# A nanobody against the tail tube protein GTA-gp10

Our target is the phage tail tube protein GTA-gp10 from Roseicitreum antarcticum, or possibly one domain of it: MGGPNRETVVVTLSDGSALHLRFDINAVCDFEEVMTAGGFDATRELHRMETSVRPTVSAVRAMVYASAREKRPDLTLRHVGDLLRTDGEALVKAAREAMQRAAPDPAPEGEAAEKQTPPNP

Our starting binder is a nanobody: QVQLQESGGGLVQPGGSLRLSCAASGSISSIFAMGWYRQPPGKQREWVATIFRGGRTYYADSVKGRFAISRDNAKNTVYLQMNDLKPEDTAVYYCNARGFDDESWGQGTQVTVSS

In silico complex, binder last:
Amino acid sequence: MGGPNRETVVVTLSDGSALHLRFDINAVCDFEEVMTAGGFDATRELHRMETSVRPTVSAVRAMVYASAREKRPDLTLRHVGDLLRTDGEALVKAAREAMQRAAPDPAPEGEAAEKQTPPNP
Amino acid sequence: QVQLQESGGGLVQPGGSLRLSCAASGSISSIFAMGWYRQPPGKQREWVATIFRGGRTYYADSVKGRFAISRDNAKNTVYLQMNDLKPEDTAVYYCNARGFDDESWGQGTQVTVSS
């Protein structure tokens, strides 16, 4: 593994250990496979994670599981579920941060939209 | 209910190869990944390799480059090709299926690497 990259969020767990979360394209694929196996609409659950209303616990568990696999491919969903019991608030915050860091940069406000829109008097 | 049947273990000399097989049956639609753990003599069970339904693979550092996990979707069977075996690879190897709600385990197959 190379040095830290800006897409990786490091969260310190209550036992003092660190978990590294990165929500790259492989993590998205792993998240989708887990959620589909559970009978969920993976696209809708991913959207809920992004928009911050109330994601399901199952989606949070899958997101943390998928994001942690680069450094902790040994983790299971059961282990992540146990971590959510002890460190849930920190893990939800970290998972959302990892998603934000992985998202494509939005078009610069004002430059792209205004230049593409003809001026109206 | 998922049932897992392992096969392919045995005795092999250092540097040799073995191929483990694990056939899954039952309620397999909820499984998103299958893989292998091993328990060396007197030690705790440790993770070896995992393959996702979509084909992505992950390996423990101790086996990376020597072991290859693969899947035959038509047979619902996962394989572990173990090359360049070392005495420290001696263990009972367990097949594992990761489902959304729980995990399933095989009975184990012994691999012994000895001169």

The site is mostly helical. The target offers acidic D30 and E33, a largely nonpolar patch around V34, M35, G38 and F40, and a mixed surface where Y65 and R69 lie near the loop from P73 to T76. Residues are numbered sequentially along each chain, with no antibody scheme. Every structure and outcome you will meet is a model's prediction, and none comes from a laboratory.

## CDR1 and the turn of CDR2

We begin with S30W in the binder's CDR1, where the serine only grazes target A37. The variant underperforms the start by a wide margin in silico, and the model cannot place it reliably. Perhaps this edge of the interface has no room for an indole ring.

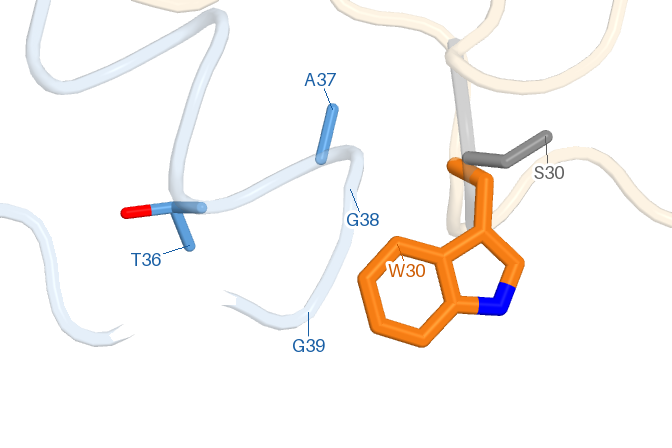
S30W laid onto the earlier pose near target T36, A37, G38 and G39, with the old side chain gray, the new one orange and target residues blue. Throughout, dashed lines are the polar contacts of just the one model drawn; the text goes by what most predictions agree on, which may be fewer bonds.

Next comes G54Y in CDR2. The glycine's backbone hydrogen-bonds to target E33. This mutation is predicted to destabilize the complex severely, and again no dependable pose emerges. A tyrosine may be too bulky so close to the target helix.

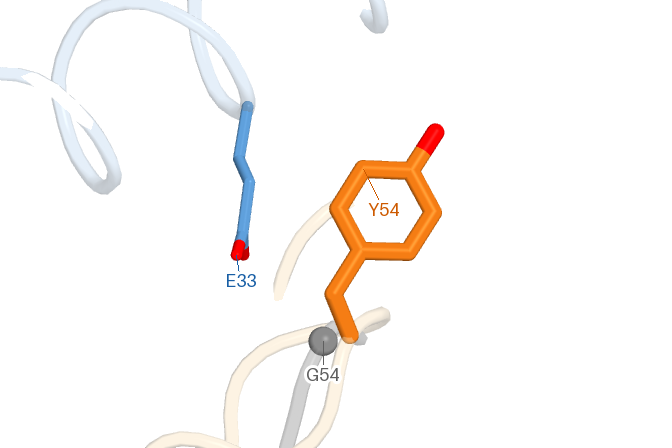
G54Y beside target E33.

G54H/R98L/F100W revisits that glycine and adds two mutations in CDR3. Binder R98 hydrogen-bonds to target Y65 and the L75 backbone, while sitting near the like charge of R69. Binder F100 rests against target V34, G38, F40 and S58, with a backbone hydrogen bond to R61.

Predicted affinity hardly moves, so the start remains the running best. H54 hydrogen-bonds to target D30 and leans on E33, and binder R53 gains a salt bridge to E33. L98 settles against target T76, and W100 reaches M35 and L77 but loses the bond to R61. Gains and losses may cancel, though we do see that position 54 can hold a side chain in this company.

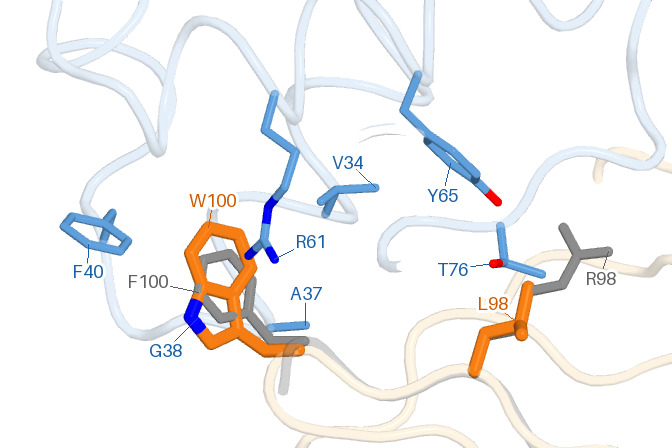
F100W and R98L among target V34, A37, G38, F40, R61, Y65 and T76.

## The surface around target D30, Y65 and R69

Y58F removes a single hydroxyl from CDR2. The binder's tyrosine hydrogen-bonds to target D30 and lies against R69 and P73. Predicted affinity decreases sharply, and the pose becomes too uncertain to read. Since the ring is still there, the likely lesson is that this position needs a hydrogen-bonding group among its charged neighbors.

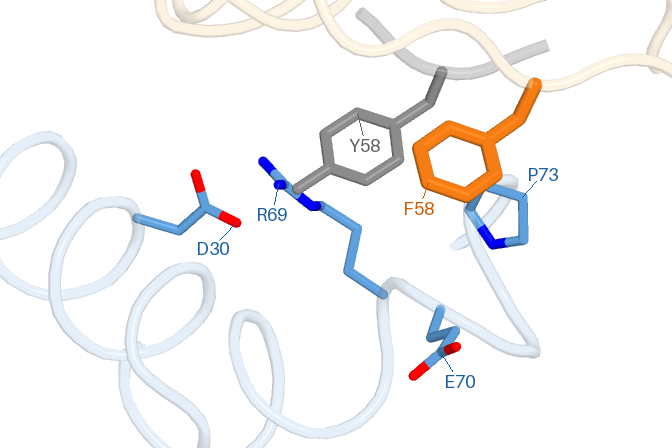
Y58F with target D30, R69, E70 and P73.

Now take F52M, also in CDR2, where the phenylalanine presses against target D30, E33, Y65 and R69. This variant outperforms the start in silico and becomes the running best. The methionine packs only on D30, and over in CDR3, D102 and E103 let go of target R78 and T76. A longer contact list would have misled us here. A flexible chain may fit this charged spot more easily than a rigid ring.

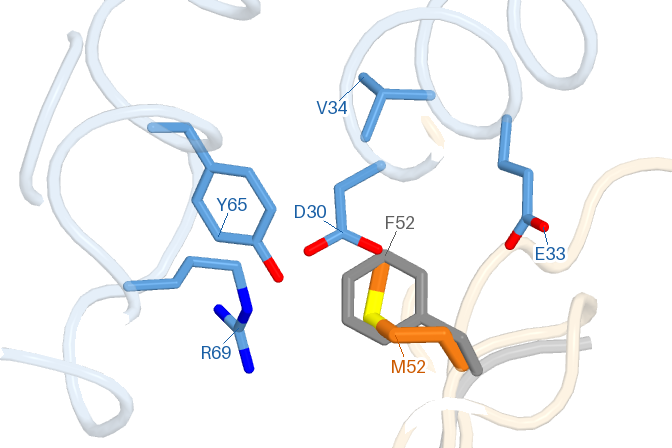
F52M amid target D30, E33, V34, Y65 and R69.

On that background comes G99T, at a CDR3 glycine that just brushes target L77. The mutation is predicted to destabilize the complex greatly. Threonine touches L77 just as lightly, and binder E103 even recovers its hold on target T76, so the contacts offer no explanation. Branching next to the backbone might strain the loop.

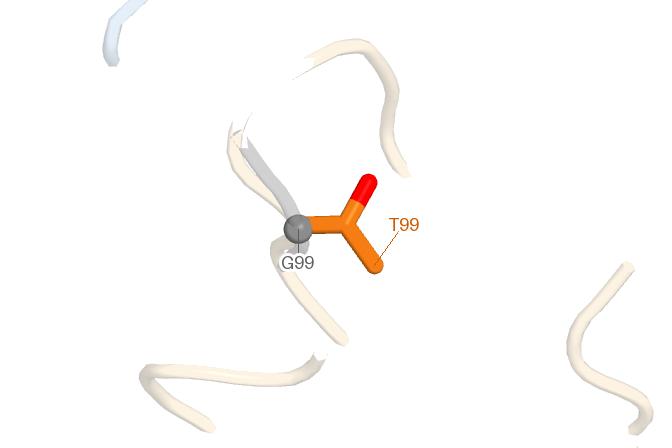
G99T, with no target residue near enough to draw.

Y58Q returns to the binder tyrosine that bonds to target D30 and lies against R69 and P73. In silico it performs on a par with the running best, which stays in place. Glutamine keeps the P73 contact and hydrogen-bonds to both the side chain and the backbone of R69. Binder Y37 also finds the backbone of target D74. Set beside the phenylalanine, this suggests that hydrogen bonding matters more here than an aromatic ring.

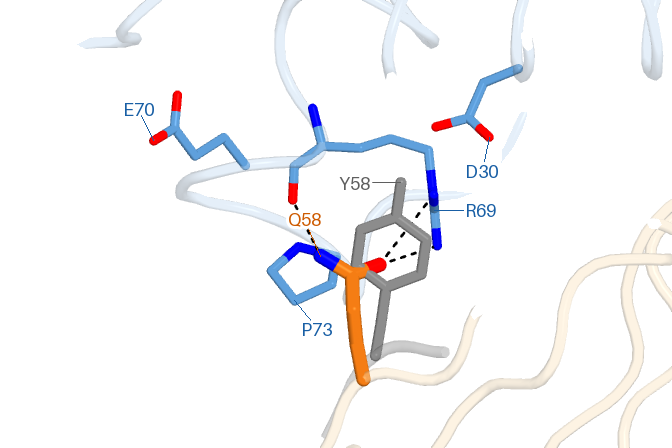
Y58Q with target D30, R69, E70 and P73.

F32H/R53S/R98K touches all three binding loops. Binder F32 nestles among target V34, A37, Y65 and L77, R53 makes only light contact with E33, and R98 bonds to Y65 close to R69.

The predicted affinity falls steeply. H32 hydrogen-bonds to target Y65 but loses A37, S53 bonds to E33, and K98 lies against T76. Binder D101 even gains a salt bridge to target R61. Putting a polar ring in a greasy spot is a plausible cost, but we cannot assign the loss to any one mutation.

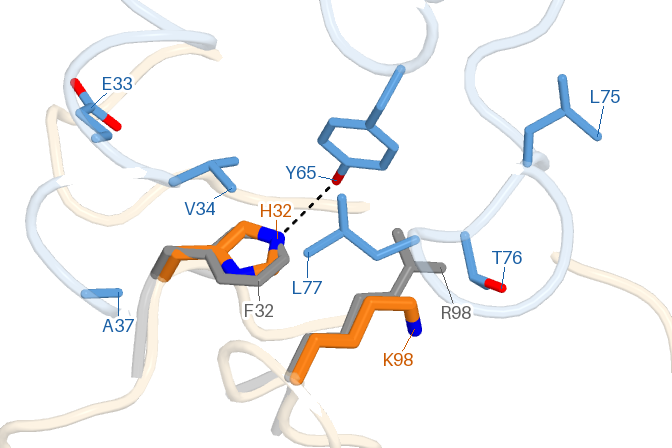
F32H and R98K near target E33, V34, A37, Y65, L75, T76 and L77.

Then we have M52Y/R53H/R98E. Going in, binder M52 touches target D30, R53 skims E33, and R98 still bonds to Y65 beside R69.

The combination is predicted to stabilize the complex, and it takes over as the running best. Y52 packs against target Y65 and R69 and hydrogen-bonds to both, while H53 remains in light contact with E33. E98 rests on target T76 and bonds to the L77 backbone, and binder E103 engages T76 and R78. Reversing the charge at 98 may relieve repulsion from R69, although this variant does not isolate that effect.

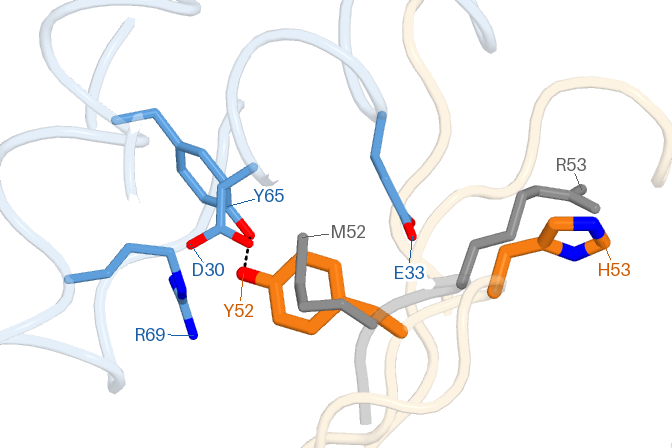
M52Y and R53H facing target D30, E33, Y65 and R69.

## The tip of CDR3

With those three mutations carried forward, G99Q again replaces the glycine that brushes target L77. Predicted affinity is essentially unchanged, and we keep the glycine. Glutamine makes the same faint contact. Size alone therefore seems an unlikely explanation for the threonine result. Branching fits both outcomes, though the backgrounds also differ.

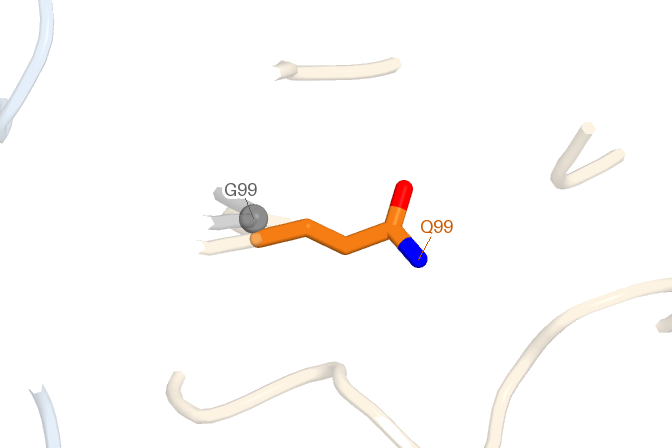
G99Q, with no target residue within drawing range.

One position along, F100L swaps out the ring that covers target V34, G38, F40 and S58. The variant plainly underperforms in silico. Leucine keeps G38, F40 and the backbone bond to R61, but loses V34 and S58. It is probably too short to fill the patch.

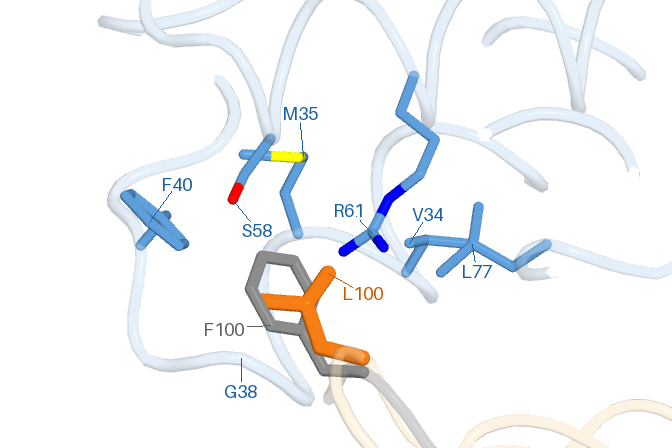
F100L against target V34, M35, G38, F40, S58, R61 and L77.

F100M replaces that same ring, with those same contacts. Here the prediction is a draw, and the running best keeps its phenylalanine. Methionine preserves the ring's partners and the bond to target R61, and adds M35. So the patch seems to ask for nonpolar reach, which either a ring or a long chain can supply.

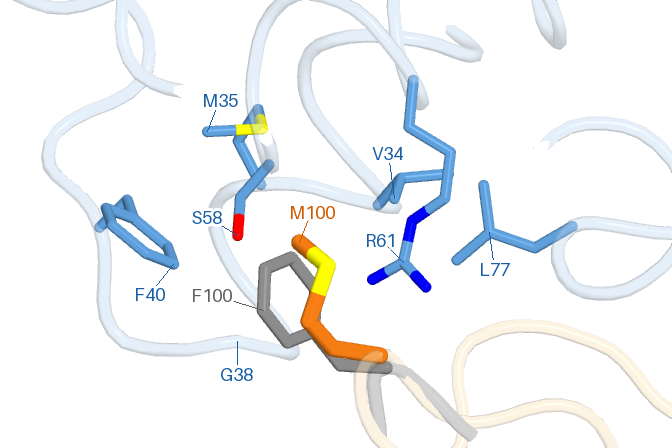
F100M against target V34, M35, G38, F40, S58, R61 and L77.

## The flanks of CDR2 and CDR3

R56G strips the side chain from a CDR2 arginine that forms salt bridges with target D30 and E33 and touches C29. Predicted affinity decreases. The glycine makes no lasting contact with the target, so the likely cost is the missing positive charge against the acidic helix, perhaps along with a looser loop.

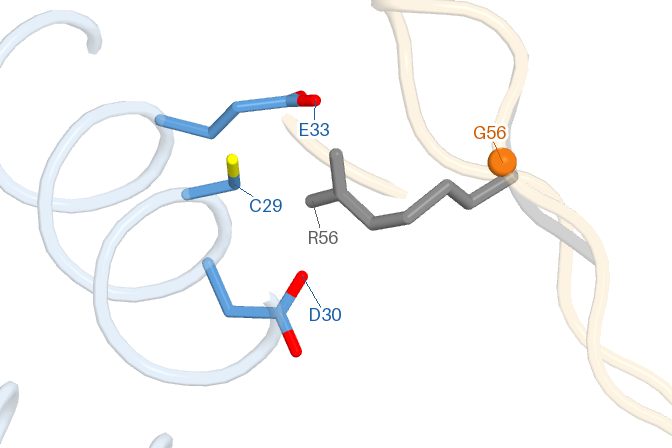
R56G opposite target C29, D30 and E33.

Now consider Y52M/Y58D/E98Y. Binder Y52 bonds to target Y65 and R69, Y58 bonds to D30 and touches P73, and E98 meets T76 and the L77 backbone.

This variant falls far behind the running best in silico, with no trustworthy pose. An aspartate at 58 could be repelled by target D30, and a tyrosine at 98 could be crowded, but we have no contacts with which to check either idea.

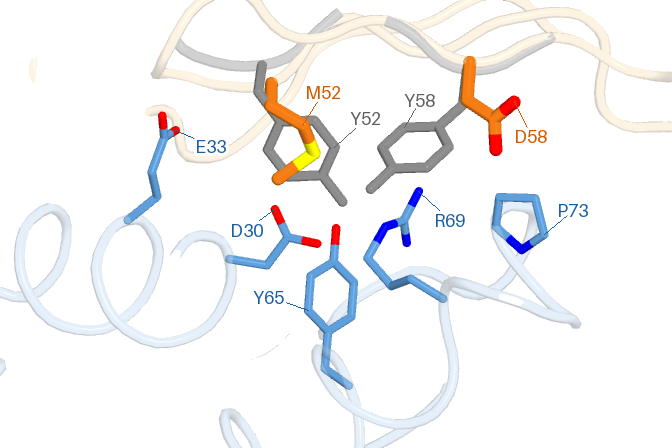
Y52M and Y58D laid onto the earlier pose, near target D30, E33, Y65, R69 and P73.

What about Y52M alone, replacing the tyrosine that packs and bonds with target Y65 and R69? It is predicted to stabilize the complex and becomes the running best. Once more methionine packs only on D30, and once more it beats an aromatic ring, perhaps through an easier fit.

This also helps us read two earlier variants. The collapse of Y52M/Y58D/E98Y points to Y58D, E98Y or both. The gain from M52Y/R53H/R98E points to R53H, R98E or both, and apparently came despite the tyrosine.

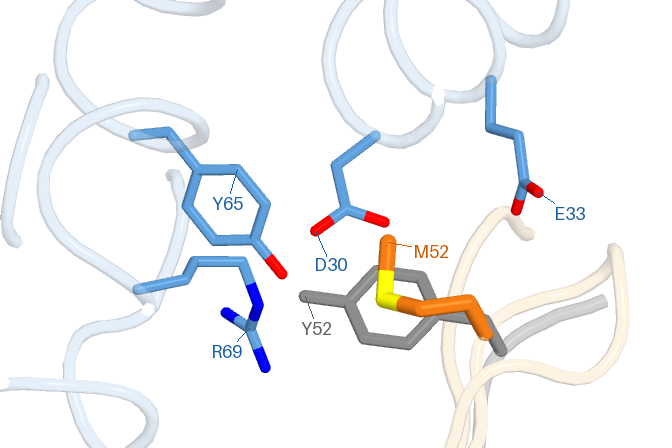
Y52M with target D30, E33, Y65 and R69.

E103S shortens a CDR3 glutamate that lies against target R78. Predicted affinity holds about level, so the running best stands. Serine keeps no steady contact, binder E98 loses a hydrogen bond to target Y65, and binder F100 picks up target A37. The contact with R78 appears to contribute little.

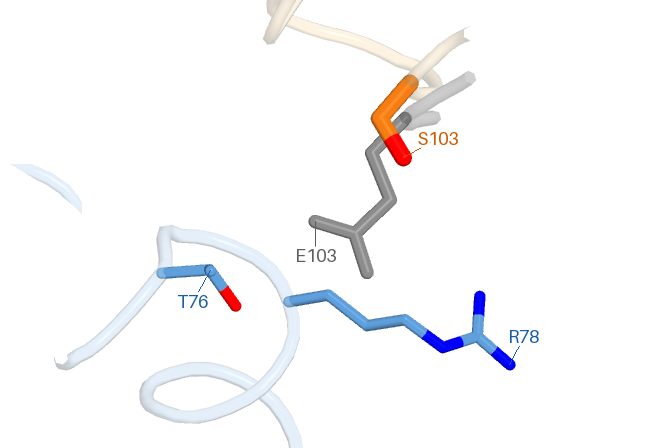
E103S near target T76 and R78.

## The whole interface

The best design overall carries F52M/R53H/R98E. It far outperforms the start in silico, and its interface is predicted with confidence: QVQLQESGGGLVQPGGSLRLSCAASGSISSIFAMGWYRQPPGKQREWVATIMHGGRTYYADSVKGRFAISRDNAKNTVYLQMNDLKPEDTAVYYCNAEGFDDESWGQGTQVTVSS

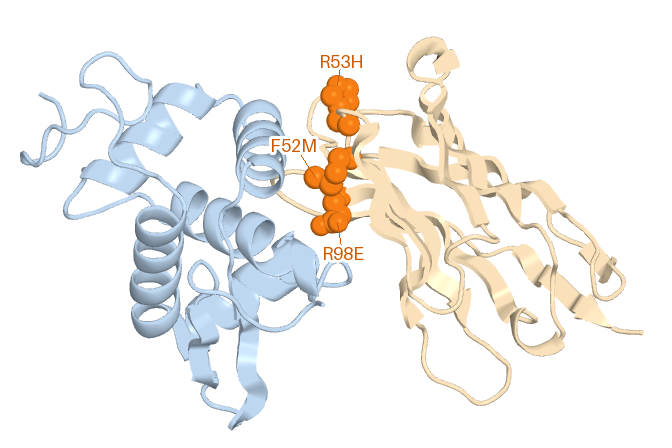
The final complex, with the target pale blue, the binder pale orange and the side chains that differ from the start as orange spheres.

So what does this target want? The predictions favor a nonpolar side chain with good reach at binder position 100, phenylalanine or methionine, to cover the patch around target V34 and F40. Binder F32 packs nearby, and framework W47 rests on target P73 and D74, though neither was varied alone.

Along the acidic helix, they favor methionine over phenylalanine or tyrosine at binder 52, arginine at 56, and a neutral hydrogen-bonding residue, tyrosine or glutamine, at 58. The backbone at 53 and 54 bonds to target E33. Histidine at 53 and glutamate at 98 are favored as a pair, with the glutamate bonding to target Y65 and the L77 backbone. Position 103 appears more forgiving.

The predictions argue against tryptophan at binder 30, tyrosine at 54, phenylalanine at 58, threonine at 99, leucine at 100 and glycine at 56. Throughout, they seem to reward a side chain that suits its surroundings more than one that simply adds contacts.